Researcher: The target is the riboflavin biosynthesis protein RibT from Fructilactobacillus: MLYKYRPEHEKVILGILTLTRRTEQVHYLPEELAWYADSKKRALYLWKDQFDNWAGVIGVEVTHHCLLVRKIILTPDAETYFNVFRILDNIRELYPNQPVIGTLQNQEVITRWERTTNE

The starting binder is a nanobody, numbered sequentially along its chain: EVQLVESGGGLVQAGESLRLSCAASGSTFGIDLWGWYRQPPGKQREGVAAITNNGMTSYAESVKGRFAISKANAKNTVYLQMNSLRPEDTAVYYCKVEKKMGAYWGQGTQVTVSS

Predicted starting complex, target first:
Amino acid sequence: MLYKYRPEHEKVILGILTLTRRTEQVHYLPEELAWYADSKKRALYLWKDQFDNWAGVIGVEVTHHCLLVRKIILTPDAETYFNVFRILDNIRELYPNQPVIGTLQNQEVITRWERTTNE
Amino acid sequence: EVQLVESGGGLVQAGESLRLSCAASGSTFGIDLWGWYRQPPGKQREGVAAITNNGMTSYAESVKGRFAISKANAKNTVYLQMNSLRPEDTAVYYCKVEKKMGAYWGQGTQVTVSS
């Protein structure tokens, strides 16, 4: 399930970034949290997997025409198509009137997700 | 409101099989995830298996290859086939479903595996 980021989740994000070896993102975490908070068009989510573990960080931005998925960070044990597709299904339900698009780095998995949900 | 009723628990010997069932009733429209959890004696509840409405499955590492989750959509029922049972599988097994507006839990069924 997706949970909108709250300040009490900062240790959870730190733990996820550490497990994924994103040491530069750990270093700049305060600036990144501030950047997501600086606009109502941006939101940061945490992901609890189907086993109730904190396993992901998802960043989104509402654009004029689309919902941009800026990041999907999963812990190594949770880095599966099952989890990514559940996350994207939940994102679409939160933003039902906007097509979901990705960055250059994550658009391939979003395209794959769209094909699977259209089957 | 969704109501969940688990059945199929019991006492078995190590190496035997059991099949758990969970029947959903009430406002079942919009359920998108069915899951099984277990709580071993004196331990925290842990996830076992999950299935989505399009049939994608996920398993805890400790049960892969021994347990199988399946779903009968026409019956609003999810099953857990538990093969090659071990004493460490002894737990209360809970059914869970997820909808957009929350999660719902069953009352649990006891599974006891003796050596």

Modeller: None of these binders has been made or tested, so all structures and binding effects are predictions.

Researcher: Would p.Met56Gln/p.Tyr59Gln, in the binder's CDR2, be a gain or a loss for binding?

Modeller: A predicted loss. Met56 rests against target Phe82 and Phe85, while Tyr59 only grazes target Phe51. The variant has no reliable pose. Polar glutamine may suit that aromatic patch less than methionine does, but the two replacements aren't separated.

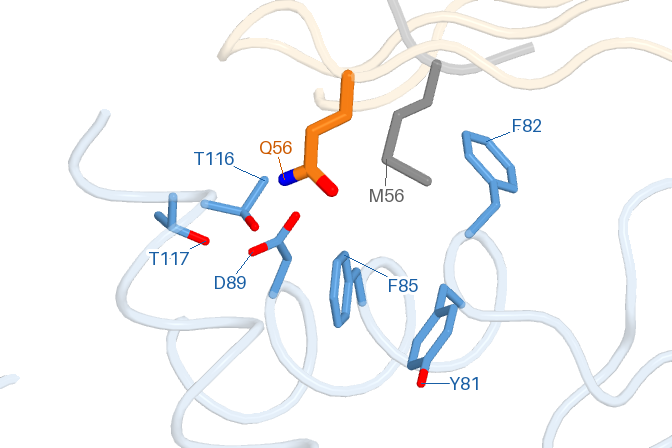
Binder p.Met56Gln, with the old side chain gray, the new one orange, and target residues including Phe82 and Phe85 blue. Throughout, dashed lines are the polar contacts of just the one model drawn; only those that persist from model to model count as bonds in the text.

Researcher: What happens to affinity when p.Leu33Arg is introduced into CDR1?

Modeller: Predicted affinity falls. Leu33 lies against target Arg86, so an arginine could bring like charges together, though the variant can't be placed confidently enough to tell.

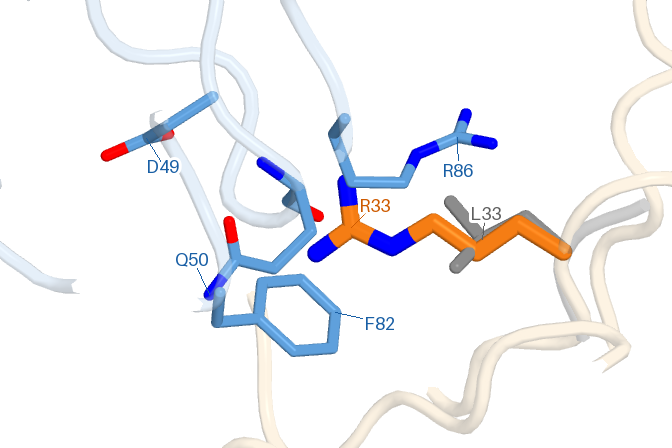
Binder p.Leu33Arg, overlaid on the earlier pose, with target Gln50, Phe82 and Arg86.

Researcher: Would you expect p.Leu33Phe/p.Ser58Leu to loosen the binder's hold?

Modeller: Yes, the modelled hold loosens. Ser58 in CDR2 hydrogen-bonds to target Gln50, which a leucine side chain cannot do. With two replacements and an uncertain pose, that is only one possible cause.

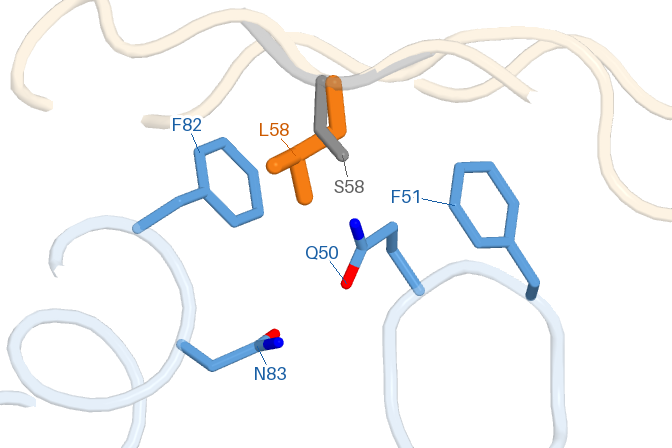
Binder p.Ser58Leu, overlaid on the earlier pose, with target Gln50 and Phe82.

Researcher: True or false: p.Leu33Phe/p.Glu98Tyr would boost affinity.

Modeller: False; computed affinity goes down, and no dependable pose emerges. Glu98 in CDR3 touches target Met1 and forms a salt bridge with target Arg86. Neutral tyrosine cannot keep that pairing, which may contribute.

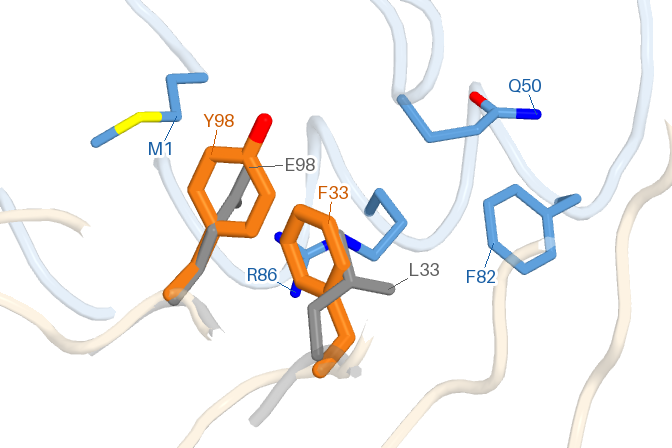
Binder p.Leu33Phe/p.Glu98Tyr, overlaid on the earlier pose, with target Met1, Gln50, Phe82 and Arg86.

Researcher: Is p.Asn54Arg, in CDR2, a gain or a loss?

Modeller: A large predicted gain, and it becomes the running best. Asn54 has no lasting contact. The longer, positive arginine forms a salt bridge with target Asp89, lies along Phe85 and hydrogen-bonds to Thr116 and Thr117, apparently outweighing repulsion from target Arg92. Binder Asp32 also gains a hydrogen bond to target Asn90, and binder Leu33 reaches target Gln50 and Phe82, though binder Tyr37 and Lys100 lose some packing.

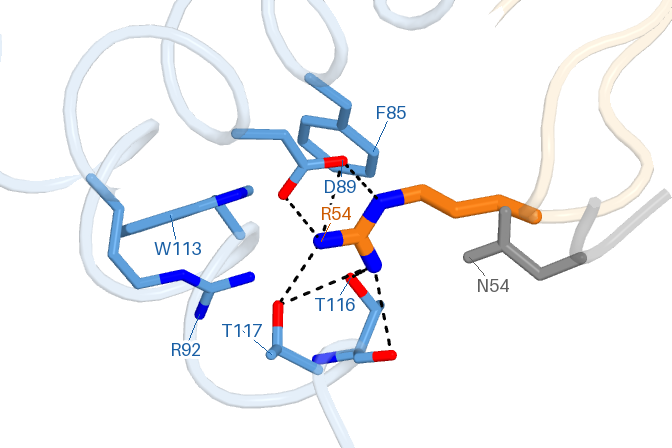
Binder p.Asn54Arg with target Phe85, Asp89, Arg92, Thr116 and Thr117.

Researcher: How does affinity respond to p.Asp32Asn/p.Ser58Ala?

Modeller: It is predicted to fall. In CDR1, neutral Asn32 loses aspartate's salt bridge to target Arg86 and hydrogen bond to Asn90. Ala58 still meets target Phe82 but, lacking a hydroxyl, no longer bonds to Gln50. Binder Arg54 and Met56 lose contacts too. Either replacement could be responsible.

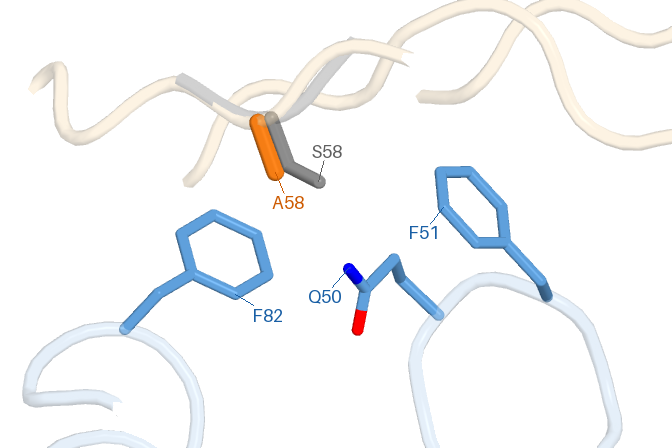
Binder p.Ser58Ala with target Gln50, Phe51 and Phe82.

Researcher: Would p.Asp32Gly loosen the hold?

Modeller: Yes, the predicted hold loosens greatly. Glycine has no side chain to bond with target Arg86 or Asn90, and binder Arg54 comes away from target Phe85. Those losses probably account for the drop.

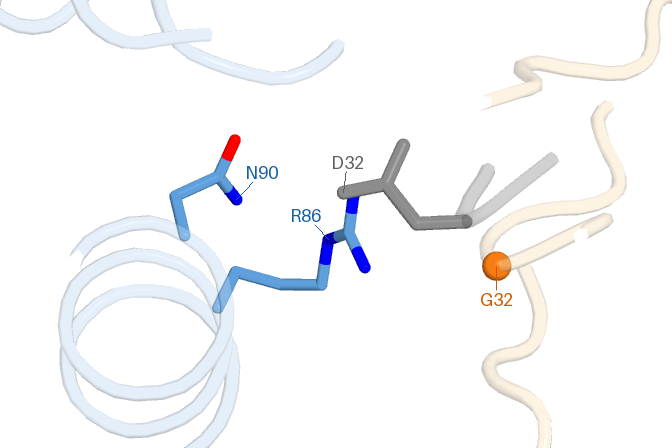
Binder p.Asp32Gly with target Arg86 and Asn90.

Researcher: True or false: p.Arg54Gln would raise affinity.

Modeller: False; modelled affinity goes down sharply. Glutamine only brushes target Asp89, giving up the salt bridge and the contacts with Phe85, Thr116 and Thr117. This site seems to need arginine's reach and charge, which neither asparagine nor glutamine offers.

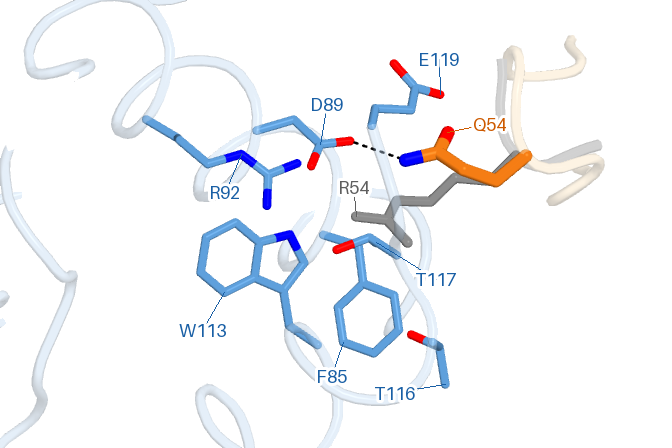
Binder p.Arg54Gln with target Phe85, Asp89, Thr116 and Thr117.

Researcher: Would p.Leu33Ile be a gain or a loss?

Modeller: A large computed loss. Leu33 now nestles against target Gln50, Phe82 and Arg86. Isoleucine is similarly hydrophobic but branches nearer the backbone, which may spoil the fit. There is no trustworthy pose to confirm that.

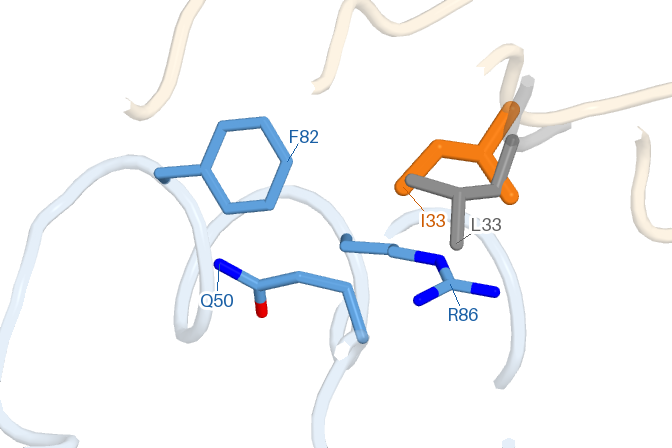
Binder p.Leu33Ile with target Gln50, Phe82 and Arg86.

Researcher: What happens to affinity with p.Asp32Gly/p.Gly102Gln?

Modeller: Predicted affinity rises, and both replacements join the running best. Gly32 again forfeits the bonds to target Arg86 and Asn90, and CDR3 position 102 only skims target Met1 before and after. However, neighbouring binder Met101 now settles against target Leu2, Asn90 and Leu94. Since p.Asp32Gly alone does badly, Gln102 makes the difference here, perhaps by reshaping the loop.

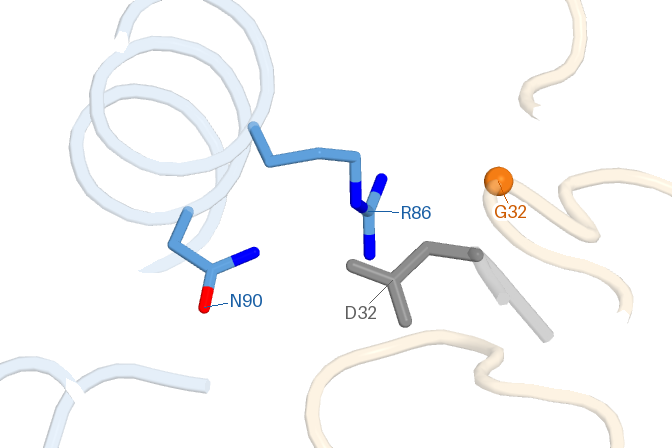
Binder p.Asp32Gly with target Arg86 and Asn90.

Researcher: Would you expect p.Tyr59Asn/p.Lys100Arg to weaken the hold?

Modeller: No, the modelled hold is about unchanged, and neither is kept. Old or new, binder residue 59 hardly reaches target Phe51, and residue 100 hardly reaches target Glu93, so little seems to be at stake.

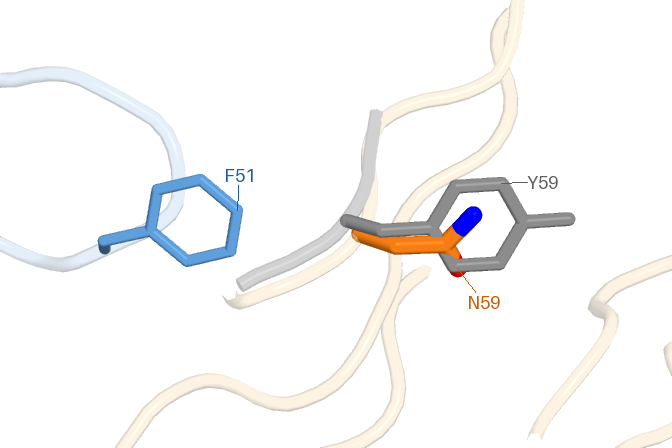
Binder p.Tyr59Asn with target Phe51.

Researcher: True or false: p.Asn53Leu, in CDR2, would improve affinity.

Modeller: False; predicted affinity stays about level, so Asn53 remains. It only grazes target Asp89, and leucine finds no steady partner. Elsewhere, binder Arg54 gains packing against target Thr116 while binder Ser58 loses packing against target Gln50.

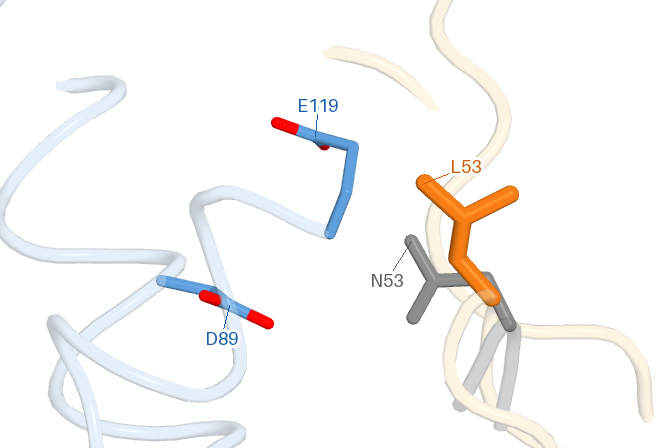
Binder p.Asn53Leu with target Asp89 and Glu119.

Researcher: Is p.Met101Asp a gain or a loss for binding?

Modeller: A predicted loss. Methionine's contacts with target Leu2, Asn90 and Leu94 disappear, and aspartate merely brushes Met1. A short, charged side chain probably suits this largely hydrophobic patch poorly.

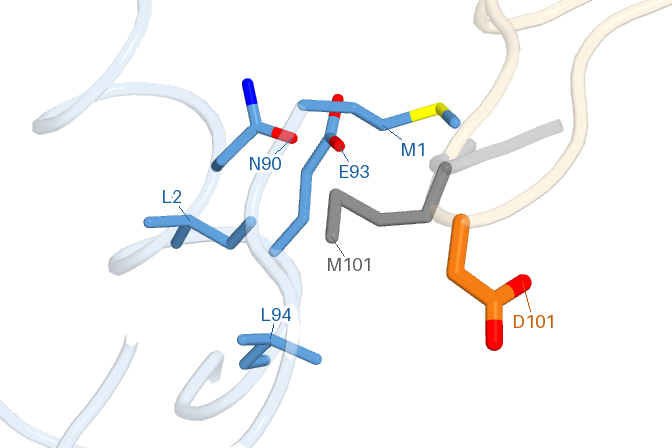
Binder p.Met101Asp with target Met1, Leu2, Asn90 and Leu94.

Researcher: What does p.Leu33Phe/p.Met101Leu do to affinity?

Modeller: Computed affinity rises, making this the running best. Phe33 keeps target Phe82 and Arg86 and restores contact with Gln50, which Leu33 has lost by this stage. Leu101 keeps methionine's partners and adds target Met1. Binder Asn53 also gains hydrogen bonds to target Asn118 and the Glu119 backbone. Both hydrophobic replacements may fit more fully, but neither is isolated, and Phe33 also appears in two losing pairs.

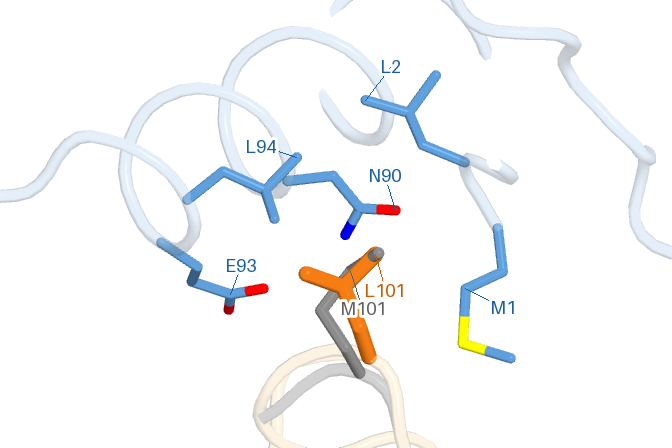
Binder p.Met101Leu with target Met1, Leu2, Asn90 and Leu94.

Researcher: Would p.Glu98Gly/p.Leu101Gln loosen the hold?

Modeller: Yes, the predicted hold is far looser. Gly98 loses the salt bridge to target Arg86 and the contact with Met1, and binder Asn53 lets go of target Asn118. Gln101 leaves target Met1 but retains Leu2, Asn90 and Leu94, even adding hydrogen bonds. The lost charge pair or a polar amide among leucines could each be costly.

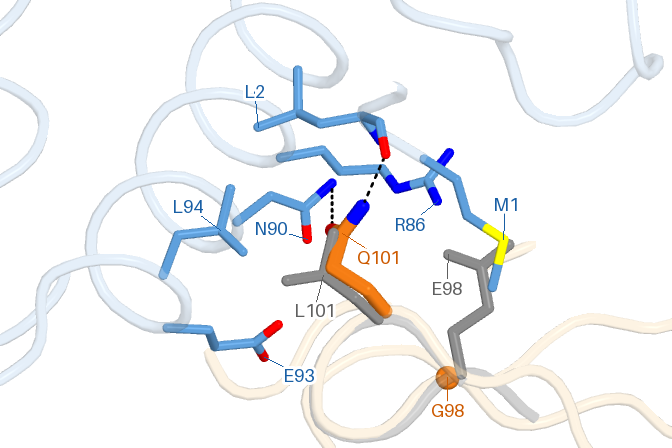
Binder p.Glu98Gly/p.Leu101Gln with target Met1, Leu2, Arg86, Asn90 and Leu94.

Researcher: True or false: p.Ser58Phe would boost affinity.

Modeller: False; expected affinity drops steeply. The ring still touches target Gln50 and Phe82, but serine's hydrogen bond to Gln50 is gone. Binder Asn53 also loses contacts, and a new salt bridge from binder Lys96 to target Asp52 doesn't compensate. Added bulk and the missing hydroxyl are plausible causes.

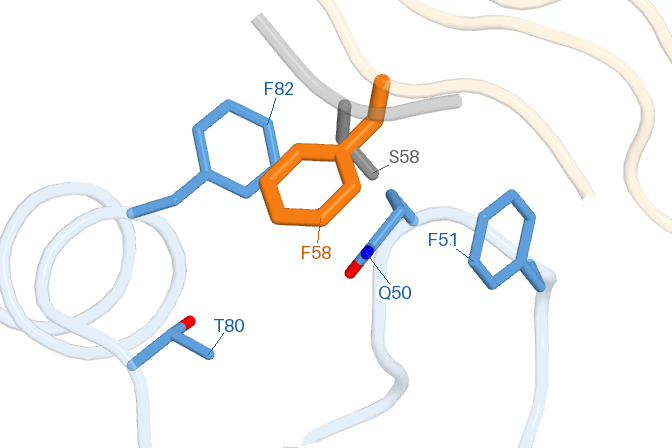
Binder p.Ser58Phe with target Gln50 and Phe82.

Researcher: Would p.Ser58Thr/p.Lys100Arg be a gain or a loss?

Modeller: A predicted loss. Thr58 preserves serine's hydrogen bond to target Gln50 and its packing, while Arg100, like lysine, scarcely meets target Glu93. The contacts don't explain this result.

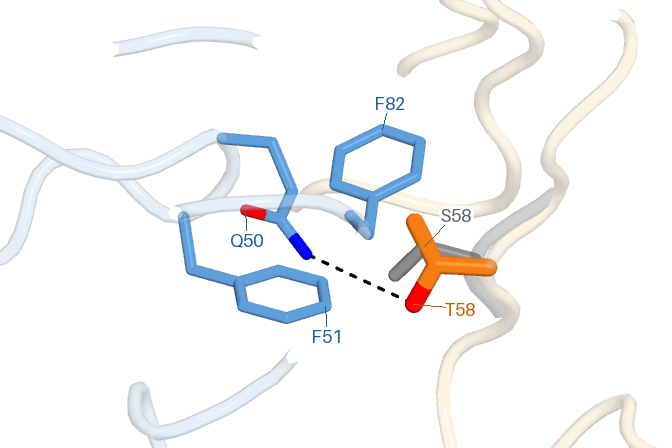
Binder p.Ser58Thr with target Gln50, Phe51 and Phe82.

Researcher: Which design is best overall?

Modeller: The one carrying p.Asp32Gly/p.Leu33Phe/p.Asn54Arg/p.Met101Leu/p.Gly102Gln, which has a confidently modelled interface and is predicted to bind far better than the start: EVQLVESGGGLVQAGESLRLSCAASGSTFGIGFWGWYRQPPGKQREGVAAITNRGMTSYAESVKGRFAISKANAKNTVYLQMNSLRPEDTAVYYCKVEKKLQAYWGQGTQVTVSS

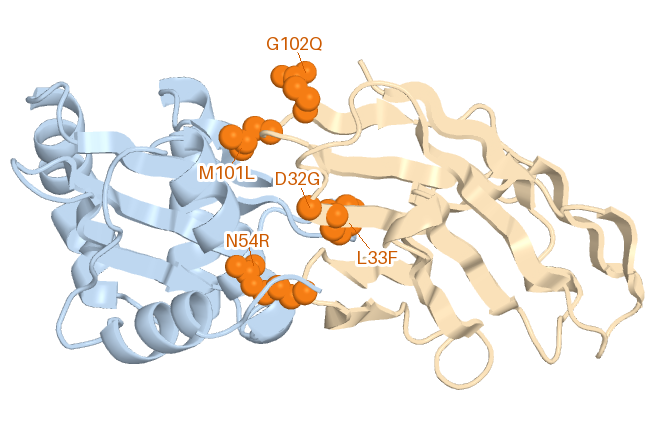
The final complex, with the target pale blue, the binder pale orange and side chains that differ from the start as orange spheres.

Researcher: What does this target want from a binder?

Modeller: The predictions favor opposite charges facing target Asp89 and Arg86, supplied by binder Arg54 and Glu98, with the clearest evidence for Arg54. They also favor hydrophobic side chains: methionine at binder position 56 against target Tyr81, Phe82 and Phe85, leucine or methionine at 101 against target Leu2 and Leu94, and leucine or, alongside Leu101, phenylalanine at 33. Small, hydrogen-bonding Ser58 suits target Gln50, and every variant replacing it fares worse. Binder Gln102 appears to help indirectly.

The predictions argue against arginine or isoleucine at binder position 33, amides at 54, bulk at 58, aspartate at 101, and Gly32 without Gln102.